The target was a DUF4258 domain-containing protein. The site of interest spanned helices and a short loop, with a mixture of charged and hydrophobic side chains.

Target sequence: MNNPHRLTKADLDTVRISRHAREVMARRAIAEVDVARTLVNGSSHPHKGLRRYILGDLCVVFAPDDRVVVTVLLFTEERWTDEDARRR

Starting antibody Fv: VH: QVQLVQSGAEVKKPGASVKVSCKASGYTFTDYDMHWVRQAPGQGLEWMGYIDPGNGETSYHQNFKDRVTMTRDTSISTAYMELSRLRSDDTAVYYCARSLLFSFLKSGMAIWGQGTTVTVSS VL: DIVMSQSPSSLSASVGDRVTITCKSSQSLYYNFLRTYLLAWYQQKPGKSPKLLIYWASKRASGVPDRFSGSGSGTDFTLTISSLQPEDFATYYCQQAKKGYTFGQGTKLEIK

Predicted starting complex, target first:
């Protein structure tokens, strides 16, 4: 019995990380392993047609139809990154 | 000092089941995938599946999915592989093998157990 | 399933020779998530467990001598031993890790 929004490790075979997300990861020192752990082990939440996977301070923004990581957000000092703050 | 120590040789009749254990030491058991690979006498390597000990997730090769169950006990850092409805062509050496890098990195299998010989005969 | 084919099935070579073993997959092994090719090479000596040599097509595992190198992309991959040593007598396996973890059938290397 599985959560329909839960990704397995095998599901990552078809997941891409966008160029934008990789640029953010480089700037924030976020590794691919951290993104993978968040997609598989993180809690899943809908957001404006996308899904947010959250584990600890990391939020991975995922487009399920395209199977792509659109961006990543890092919670620091009780708030998400500037990108998340602007989206509010 | 990372090592994997497997349970001893088994002799089984067709139709039985076998459960092989693999005790890990020298590293954080839950950080790395544990694979099971078998090798029949004189044959090549055959991947059976893996378990992620951190979350219990498994992935099985299609040839085994109906007969294999991979489990773990994190309190004793031990992985298990159980193969049911044994046939004579299941006679092989069964290896556990830990991934080189952390789970999710798909990095190959760097640390191998010593192998467990399972013989299936009438 | 991704089918892995190795060639040759066996070969003999002399100490000091440059040896090349090839591996072909039925599908591209490119893995976008890690931006690499999910191809590994193993060495196995009789009666012993396999030893990982190369992962992600070209990365040498720790403790593996510099004479072992991996190359290739897409569906075509090569293991090269630049100067064969007596201890390199073994069977070599390639393995894809994109869709499961299937092995090639092996290449037996004999030292003349």
């Amino acid at each position: 019995m599985n959560n329909p929004h839960r990704l397995t490790k095998a599901d990552l075979d078809t997941v891409r990380i966008s160029r934008h997300a990789r640029e953010v990861m480089a700037r924030r020192a976020i590794a691919e392993v951290d993104v993978a752990r968040t997609l598989v082990n993180g809690s899943s939440h809908p957001h404006k047609g996308l899904r947010r996977y959250i584990l600890g301070d990391l939020c991975v923004v995922f487009a399920p139809d395209d199977r792509v990581v659109v961006t990543v957000l890092l919670f620091t000092e009780e708030r998400w990154t500037d990108e998340d703050a602007r989206r509010r | 000092q990372v090592q994997l120590v497997q349970s001893g040789a088994e002799v089984k009749k067709p139709g039985a089941s076998v459960k092989v254990s693999c005790k890990a030491s020298g590293y954080t058991f839950t950080d790395y995938d544990m694979h099971w690979v078998r090798q029949a006498p004189g044959q090549g390597l055959e991947w059976m599946g893996y378990i992620d000990p951190g979350n219990g997730e498994t992935s099985y090769h299609q040839n085994f999915k109906d007969r294999v169950t991979m489990t773990r006990d994190t309190s004793i850092s031990t992985a298990y592989m159980e193969l049911s409805r044994l046939r004579s062509d299941d006679t092989a050496v069964y290896y556990c093998a830990r991934s080189l890098l952390f789970s999710f990195l798909k990095s190959g299998m760097a640390i191998w157990g010593q192998g467990t010989t399972v013989t299936v005969s009438s | 399933d991704i089918v892995m084919s190795q060639s040759p099935s066996s070969l003999s070579a002399s100490v000091g020779d440059r040896v090349t073993i090839t591996c072909k997959s039925s599908q591209s092994l490119y893995y976008n998530f890690l931006r690499t090719y999910l191809l590994a090479w193993y060495q196995q000596k009789p009666g012993k467990s396999p030893k990982l040599l190369i992962y992600w097509a070209s990365k040498r595992a720790s403790g593996v001598p510099d004479r072992f190198s991996g190359s290739g992309s897409g569906t075509d991959f090569t293991l090269t031993i630049s100067s064969l040593q007596p201890e390199d007598f073994a069977t070599y396996y390639c393995q894809q890790a994109k869709k499961g973890y299937t092995f090639g059938q092996g290449t037996k290397l004999e030292i003349k």

Every structure and binding effect described here was computed, not measured. The prefixes H: and L: mark the antibody's heavy and light chains, and unprefixed residues belong to the target. Numbering is sequential along each chain.

## Variant 1: L:Y31K and L:N32P

Both mutations lay in CDR-L1, whose original contacts were unknown because the starting design could not be placed reliably on the target. The variant probably bound less strongly, by prediction, and was dropped. Its placement was also uncertain, leaving no structural explanation.

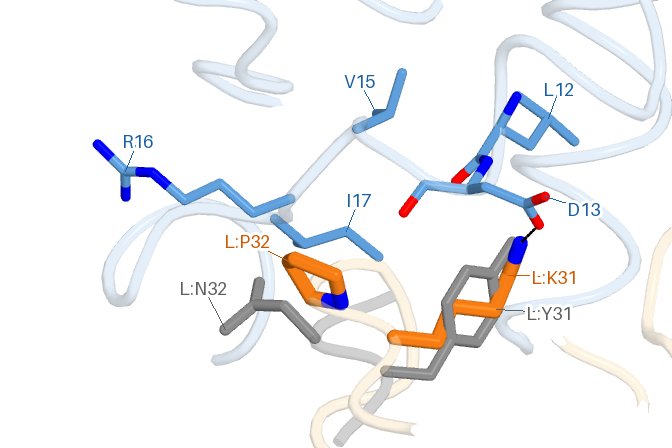
L:Y31K and L:N32P near Leu12, Asp13 and Arg16, with old side chains gray, new ones orange and target residues blue. Each close-up shows one of several predicted models, with close polar atoms joined by dashes; only those that persist from model to model count as bonds in the text.

## Variant 2: L:L34Q

L:Leu34, also in CDR-L1, had no assignable contacts. L:L34Q improved predicted binding and became the running best. The glutamine grazed Arg22 and Glu32, charged neighbors that plausibly suited a polar amide better than leucine.

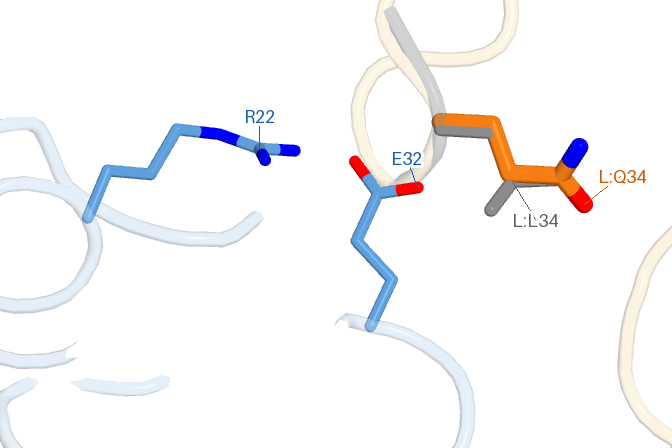
L:L34Q beside Arg22 and Glu32.

## Variant 3: L:Y31W

L:Y31W replaced a tyrosine that rested against Leu12 and Asp13 and hydrogen-bonded to the Leu12 backbone. The predicted effect on affinity was detrimental, so tyrosine stayed. The complex no longer had a reliable arrangement, perhaps because the bulkier ring fitted poorly.

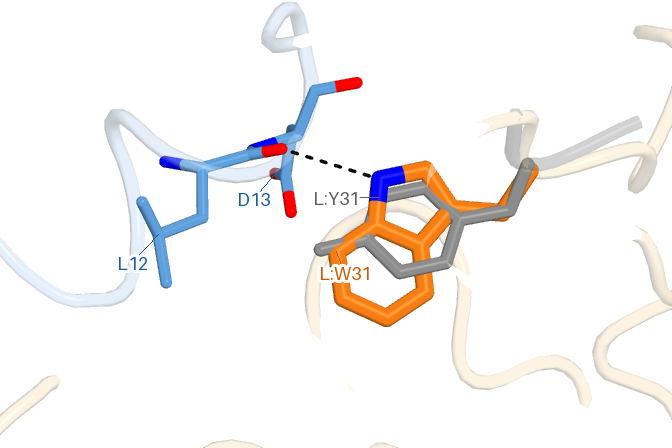
L:Y31W beside Leu12 and Asp13.

## Variant 4: L:N32P

L:N32P, now alone, replaced an asparagine lying against Arg16. All told, the variant was predicted to bind more strongly and was kept. Proline lightly touched Asp13, Val15, Arg16 and Arg22, while H:Phe102 gained contact with Val33. Because proline restricts the backbone, it may have favored a useful loop shape.

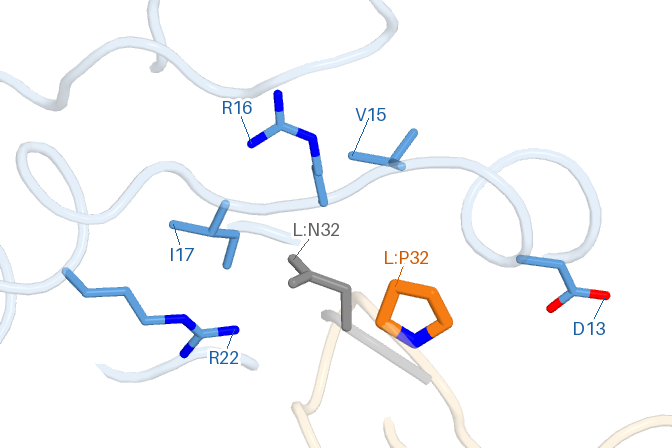
L:N32P near Asp13, Val15, Arg16 and Arg22.

## Variant 5: H:M109L, L:Y31R and L:R35G

H:Met109 in CDR-H3 had no steady target contact, L:Tyr31 lay against Leu12 and Asp13, and L:Arg35 in CDR-L1 pressed against the similarly charged Arg22. The triple mutant was expected to bind more avidly than the running best and replaced it.

L:Arg31 kept the packing and added a salt bridge to Asp13, L:Gly35 scarcely reached Arg22, and H:Leu109 made no lasting contact. Elsewhere, H:Phe104 met Val33 and L:Phe33 met Leu12. Better charge matching may have helped, but no single mutation could be credited.

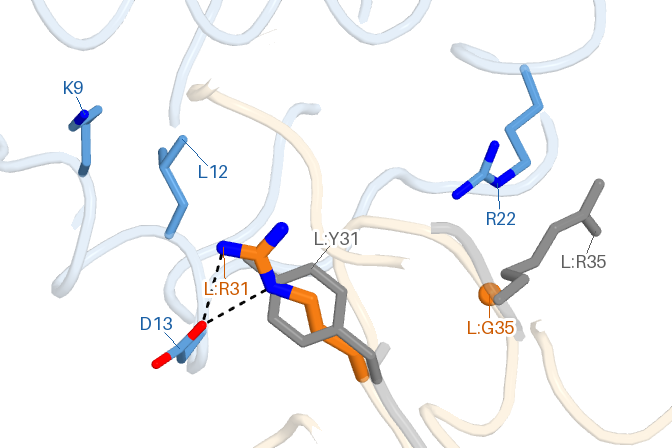
L:Y31R and L:R35G with Leu12, Asp13 and Arg22.

## Variant 6: L:P32N

L:P32N restored asparagine where proline now leaned on Arg16. In the model, this variant probably bound less strongly, so proline stayed. Asparagine retained the packing and added hydrogen bonds to the Ile17 backbone and, through its own backbone, to Arg22. Loop rigidity seemingly mattered more than these bonds.

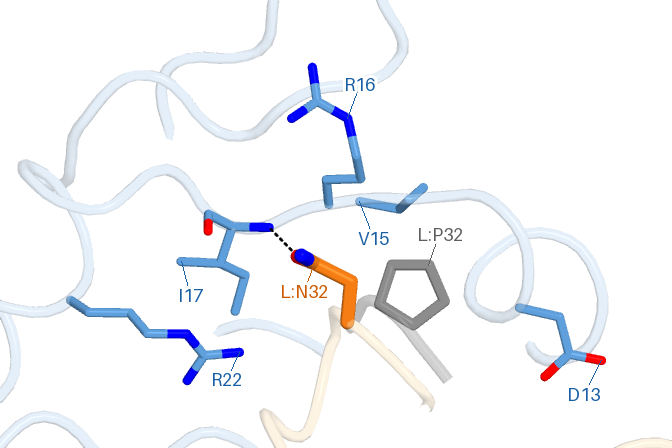
L:P32N near Arg16, Ile17 and Arg22.

## Variant 7: L:R31N

L:Arg31 contacted Leu12 and formed a salt bridge with Asp13. L:R31N weakened computed binding and was discarded. The shorter, neutral asparagine only brushed Asp13, and H:Phe104 lost Val33. Those losses apparently outweighed new packing of L:Pro32 against Asp13 and Thr14.

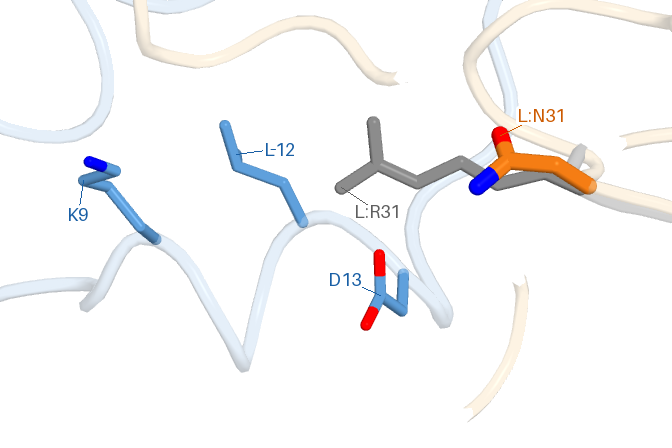
L:R31N with Lys9, Leu12 and Asp13.

## Variant 8: H:F104L

H:F104L shrank a CDR-H3 side chain that touched Lys9, Val33, Ala36, Arg37 and Val40. The computed effect on affinity was beneficial, and the mutation was carried forward. Leucine kept all those partners except Val33, while H:Asp52 lost its salt bridge to Lys9. Leucine may have fitted the helical surface more comfortably, though the contacts alone did not explain the gain.

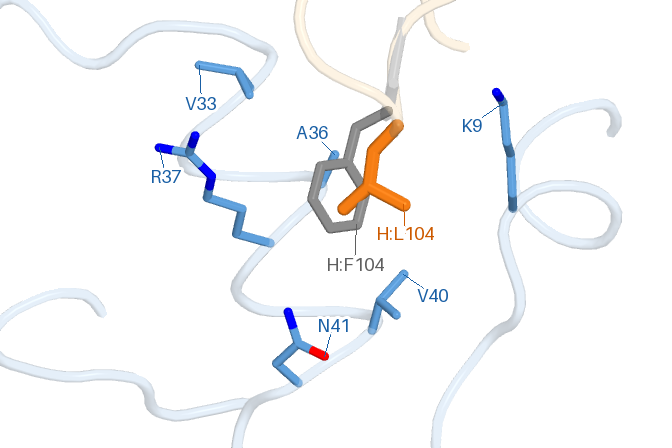
H:F104L among Lys9, Val33, Ala36, Arg37 and Val40.

## Variant 9: H:D33G and L:G35S

H:Asp33 in CDR-H1 formed a salt bridge with Lys9, while L:Gly35 grazed Arg22. Overall, the double variant was predicted to bind more weakly and was dropped. L:Ser35 hydrogen-bonded to Arg22, but H:Gly33 had no steady partner. The lost salt bridge was the likelier cause, although neither mutation was tested alone.

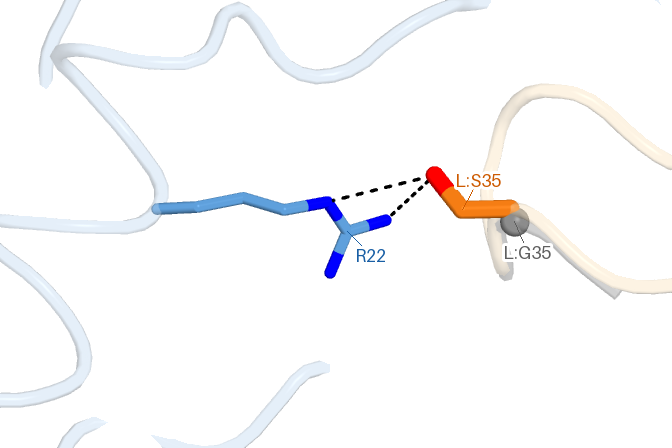
L:G35S beside Arg22.

## Variant 10: L:F33V

L:Phe33 in CDR-L1 nestled among Leu12, Val15, Ile17, Val35, Ala36 and Leu39, its backbone hydrogen-bonding to Arg22 and the Val15 backbone. The L:F33V mutant was expected to bind far less avidly than the running best and was rejected. It could not be placed confidently, suggesting that valine was too small to anchor the loop in this hydrophobic patch.

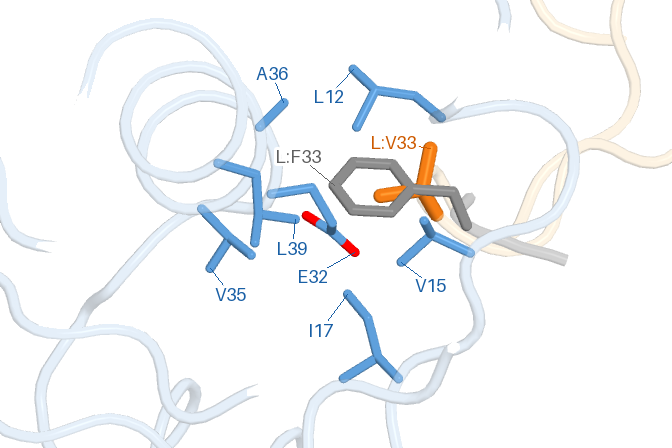
L:F33V among Leu12, Val15, Ile17, Val35, Ala36 and Leu39.

## Variant 11: H:F102H and L:G35R

H:Phe102 in CDR-H3 rested on Val33, and L:Gly35 hardly touched Arg22. The variant probably bound more strongly, by prediction, and both mutations were kept. Histidine stayed on Val33, while arginine packed against Arg22 despite their like charges. H:Asp52 regained its salt bridge to Lys9, a possible contributor, and H:Leu104 lost Val40.

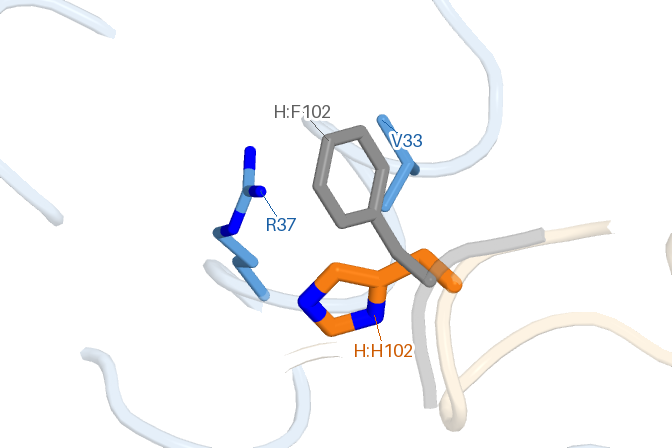
H:F102H near Val33 and Arg37.

## Variant 12: L:R35G

L:R35G again removed the arginine lying against Arg22. It had essentially no effect on predicted binding and was not adopted. Glycine made only faint contact with Arg22, and L:Phe33 picked up Leu39. The tie pointed to H:F102H as the source of the preceding gain.

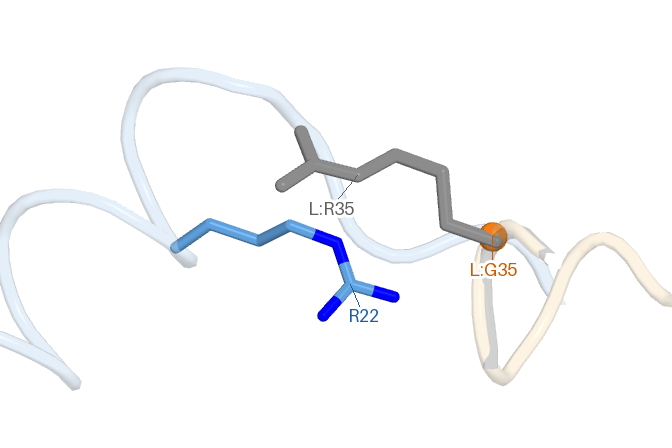
L:R35G beside Arg22.

## Variant 13: L:R31Y

L:R31Y replaced the arginine that packed against Leu12 and paired with Asp13. No appreciable effect on affinity was expected, and arginine stayed. Tyrosine lay against Asp13 and hydrogen-bonded to it, apparently an adequate substitute for the salt bridge.

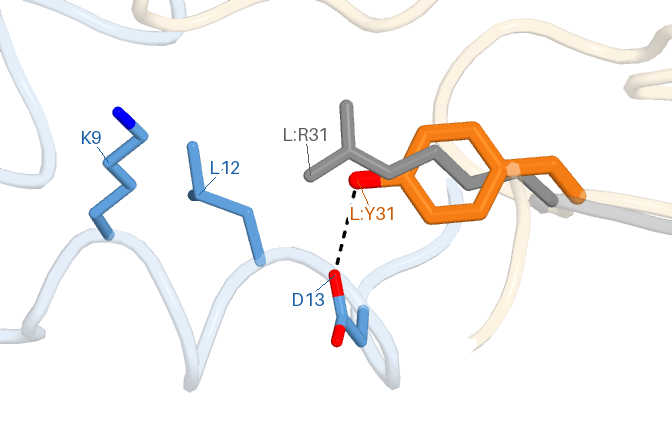
L:R31Y with Lys9, Leu12 and Asp13.

## Variant 14: L:R35E

L:R35E reversed the charge of the side chain touching Arg22. All told, the modelled variant bound about as before and was not retained. Glutamate kept the packing and formed a salt bridge with Arg22. The cost of stripping water from charged groups may have offset the attraction.

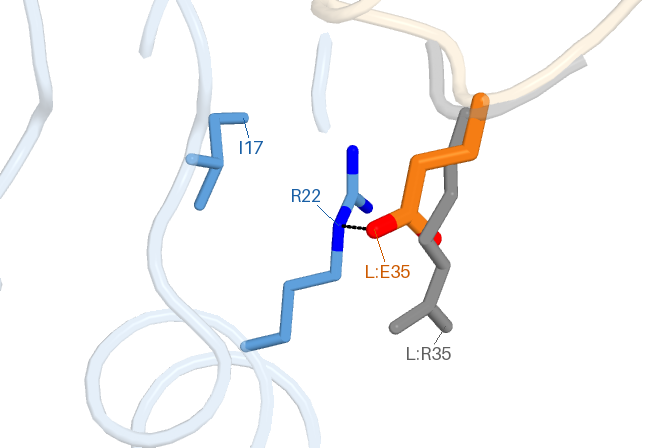
L:R35E near Ile17 and Arg22.

## Variant 15: H:G108P and L:R35G

H:Gly108 in CDR-H3 had no persistent target contact, while L:Arg35 leaned on Arg22. The double mutant was expected to bind much as the running best did, so neither change was kept. H:Pro108 found no steady partner and L:Gly35 skimmed Arg22. H:Leu104 gained Val33 and L:Phe33 gained Leu39, seemingly to little net benefit.

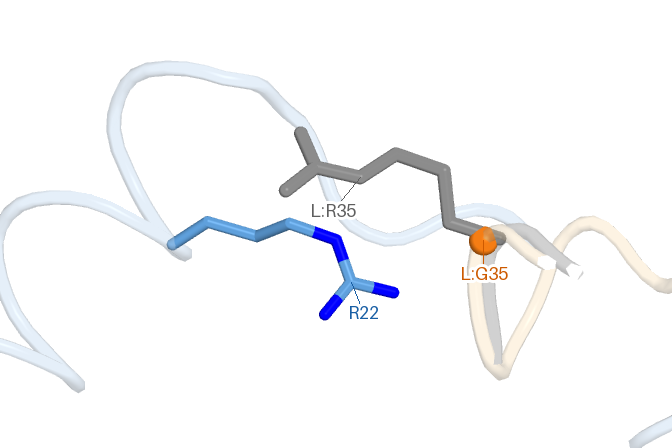
L:R35G next to Arg22.

## Variant 16: L:A97S

L:Ala97 in CDR-L3 did not consistently touch the target. By prediction, the L:A97S variant probably bound about as strongly, and alanine stayed. Serine also lacked steady contact, which likely explained the indifference.

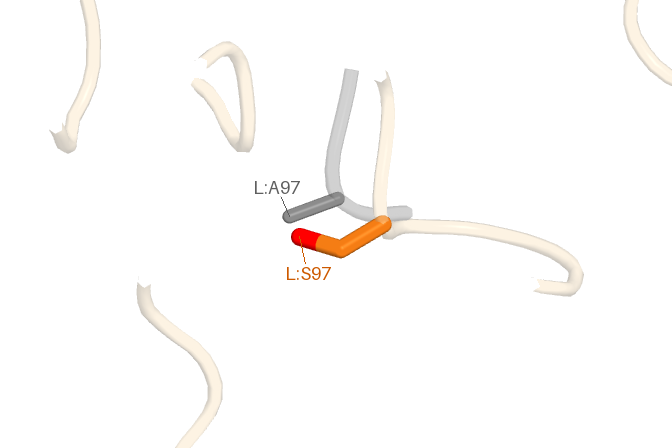
L:A97S, with no target residue close enough to draw.

## Variant 17: L:R31H

L:Arg31 still lay against Leu12 and formed its salt bridge with Asp13. L:R31H weakened predicted binding and was dropped. Histidine packed against Asp13 and hydrogen-bonded to it, just as the tolerated tyrosine had, so the contacts did not explain the difference. Its shorter reach may have mattered.

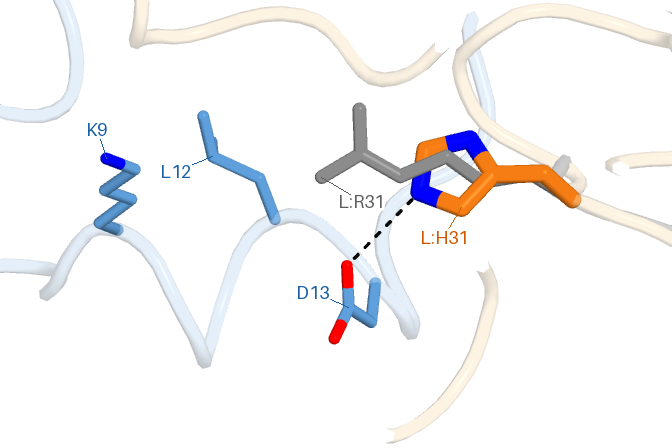
L:R31H with Lys9, Leu12 and Asp13.

## What the predictions favored

The overall best was variant 11, predicted to bind far more strongly than the start, with a confidently modelled interface. It carried H:F102H, H:F104L, H:M109L, L:Y31R, L:N32P and L:L34Q.

Final sequence: VH: QVQLVQSGAEVKKPGASVKVSCKASGYTFTDYDMHWVRQAPGQGLEWMGYIDPGNGETSYHQNFKDRVTMTRDTSISTAYMELSRLRSDDTAVYYCARSLLHSLLKSGLAIWGQGTTVTVSS VL: DIVMSQSPSSLSASVGDRVTITCKSSQSLYRPFQRTYLLAWYQQKPGKSPKLLIYWASKRASGVPDRFSGSGSGTDFTLTISSLQPEDFATYYCQQAKKGYTFGQGTKLEIK

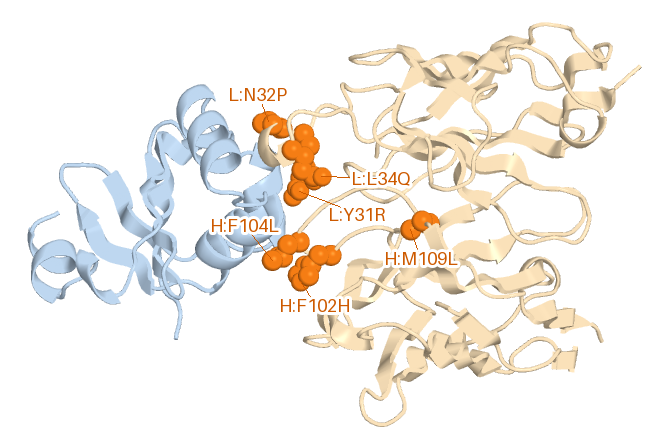
The final complex, with the target pale blue, the binder pale orange and side chains that differ from the start as orange spheres.

The predictions favored a large hydrophobic anchor, L:Phe33, in the patch around Leu12, Val15, Ile17, Val35 and Ala36. Flanking it, they preferred rigid L:Pro32 and polar L:Gln34. Facing Asp13, L:Arg31 and L:Tyr31, both long hydrogen-bond donors, served about equally.

In the heavy chain, they favored H:His102 on Val33 and H:Leu104 against Lys9, Ala36 and Arg37, each over phenylalanine, with H:Leu105 covering Glu32 and Val33. Complementary charges completed the modelled interface: H:Lys106 paired with Asp13, and H:Asp33 and H:Asp52 with Lys9, which also hydrogen-bonded to the H:Ser103 backbone.

L:Arg35 could give way to glycine or glutamate with little predicted effect, so pairing a charge with Arg22 offered no evident advantage. The predictions argued against shrinking L:Phe33 to valine, returning L:Pro32 to asparagine, placing asparagine, histidine or tryptophan at L:31 and, less certainly, removing the charge of H:Asp33.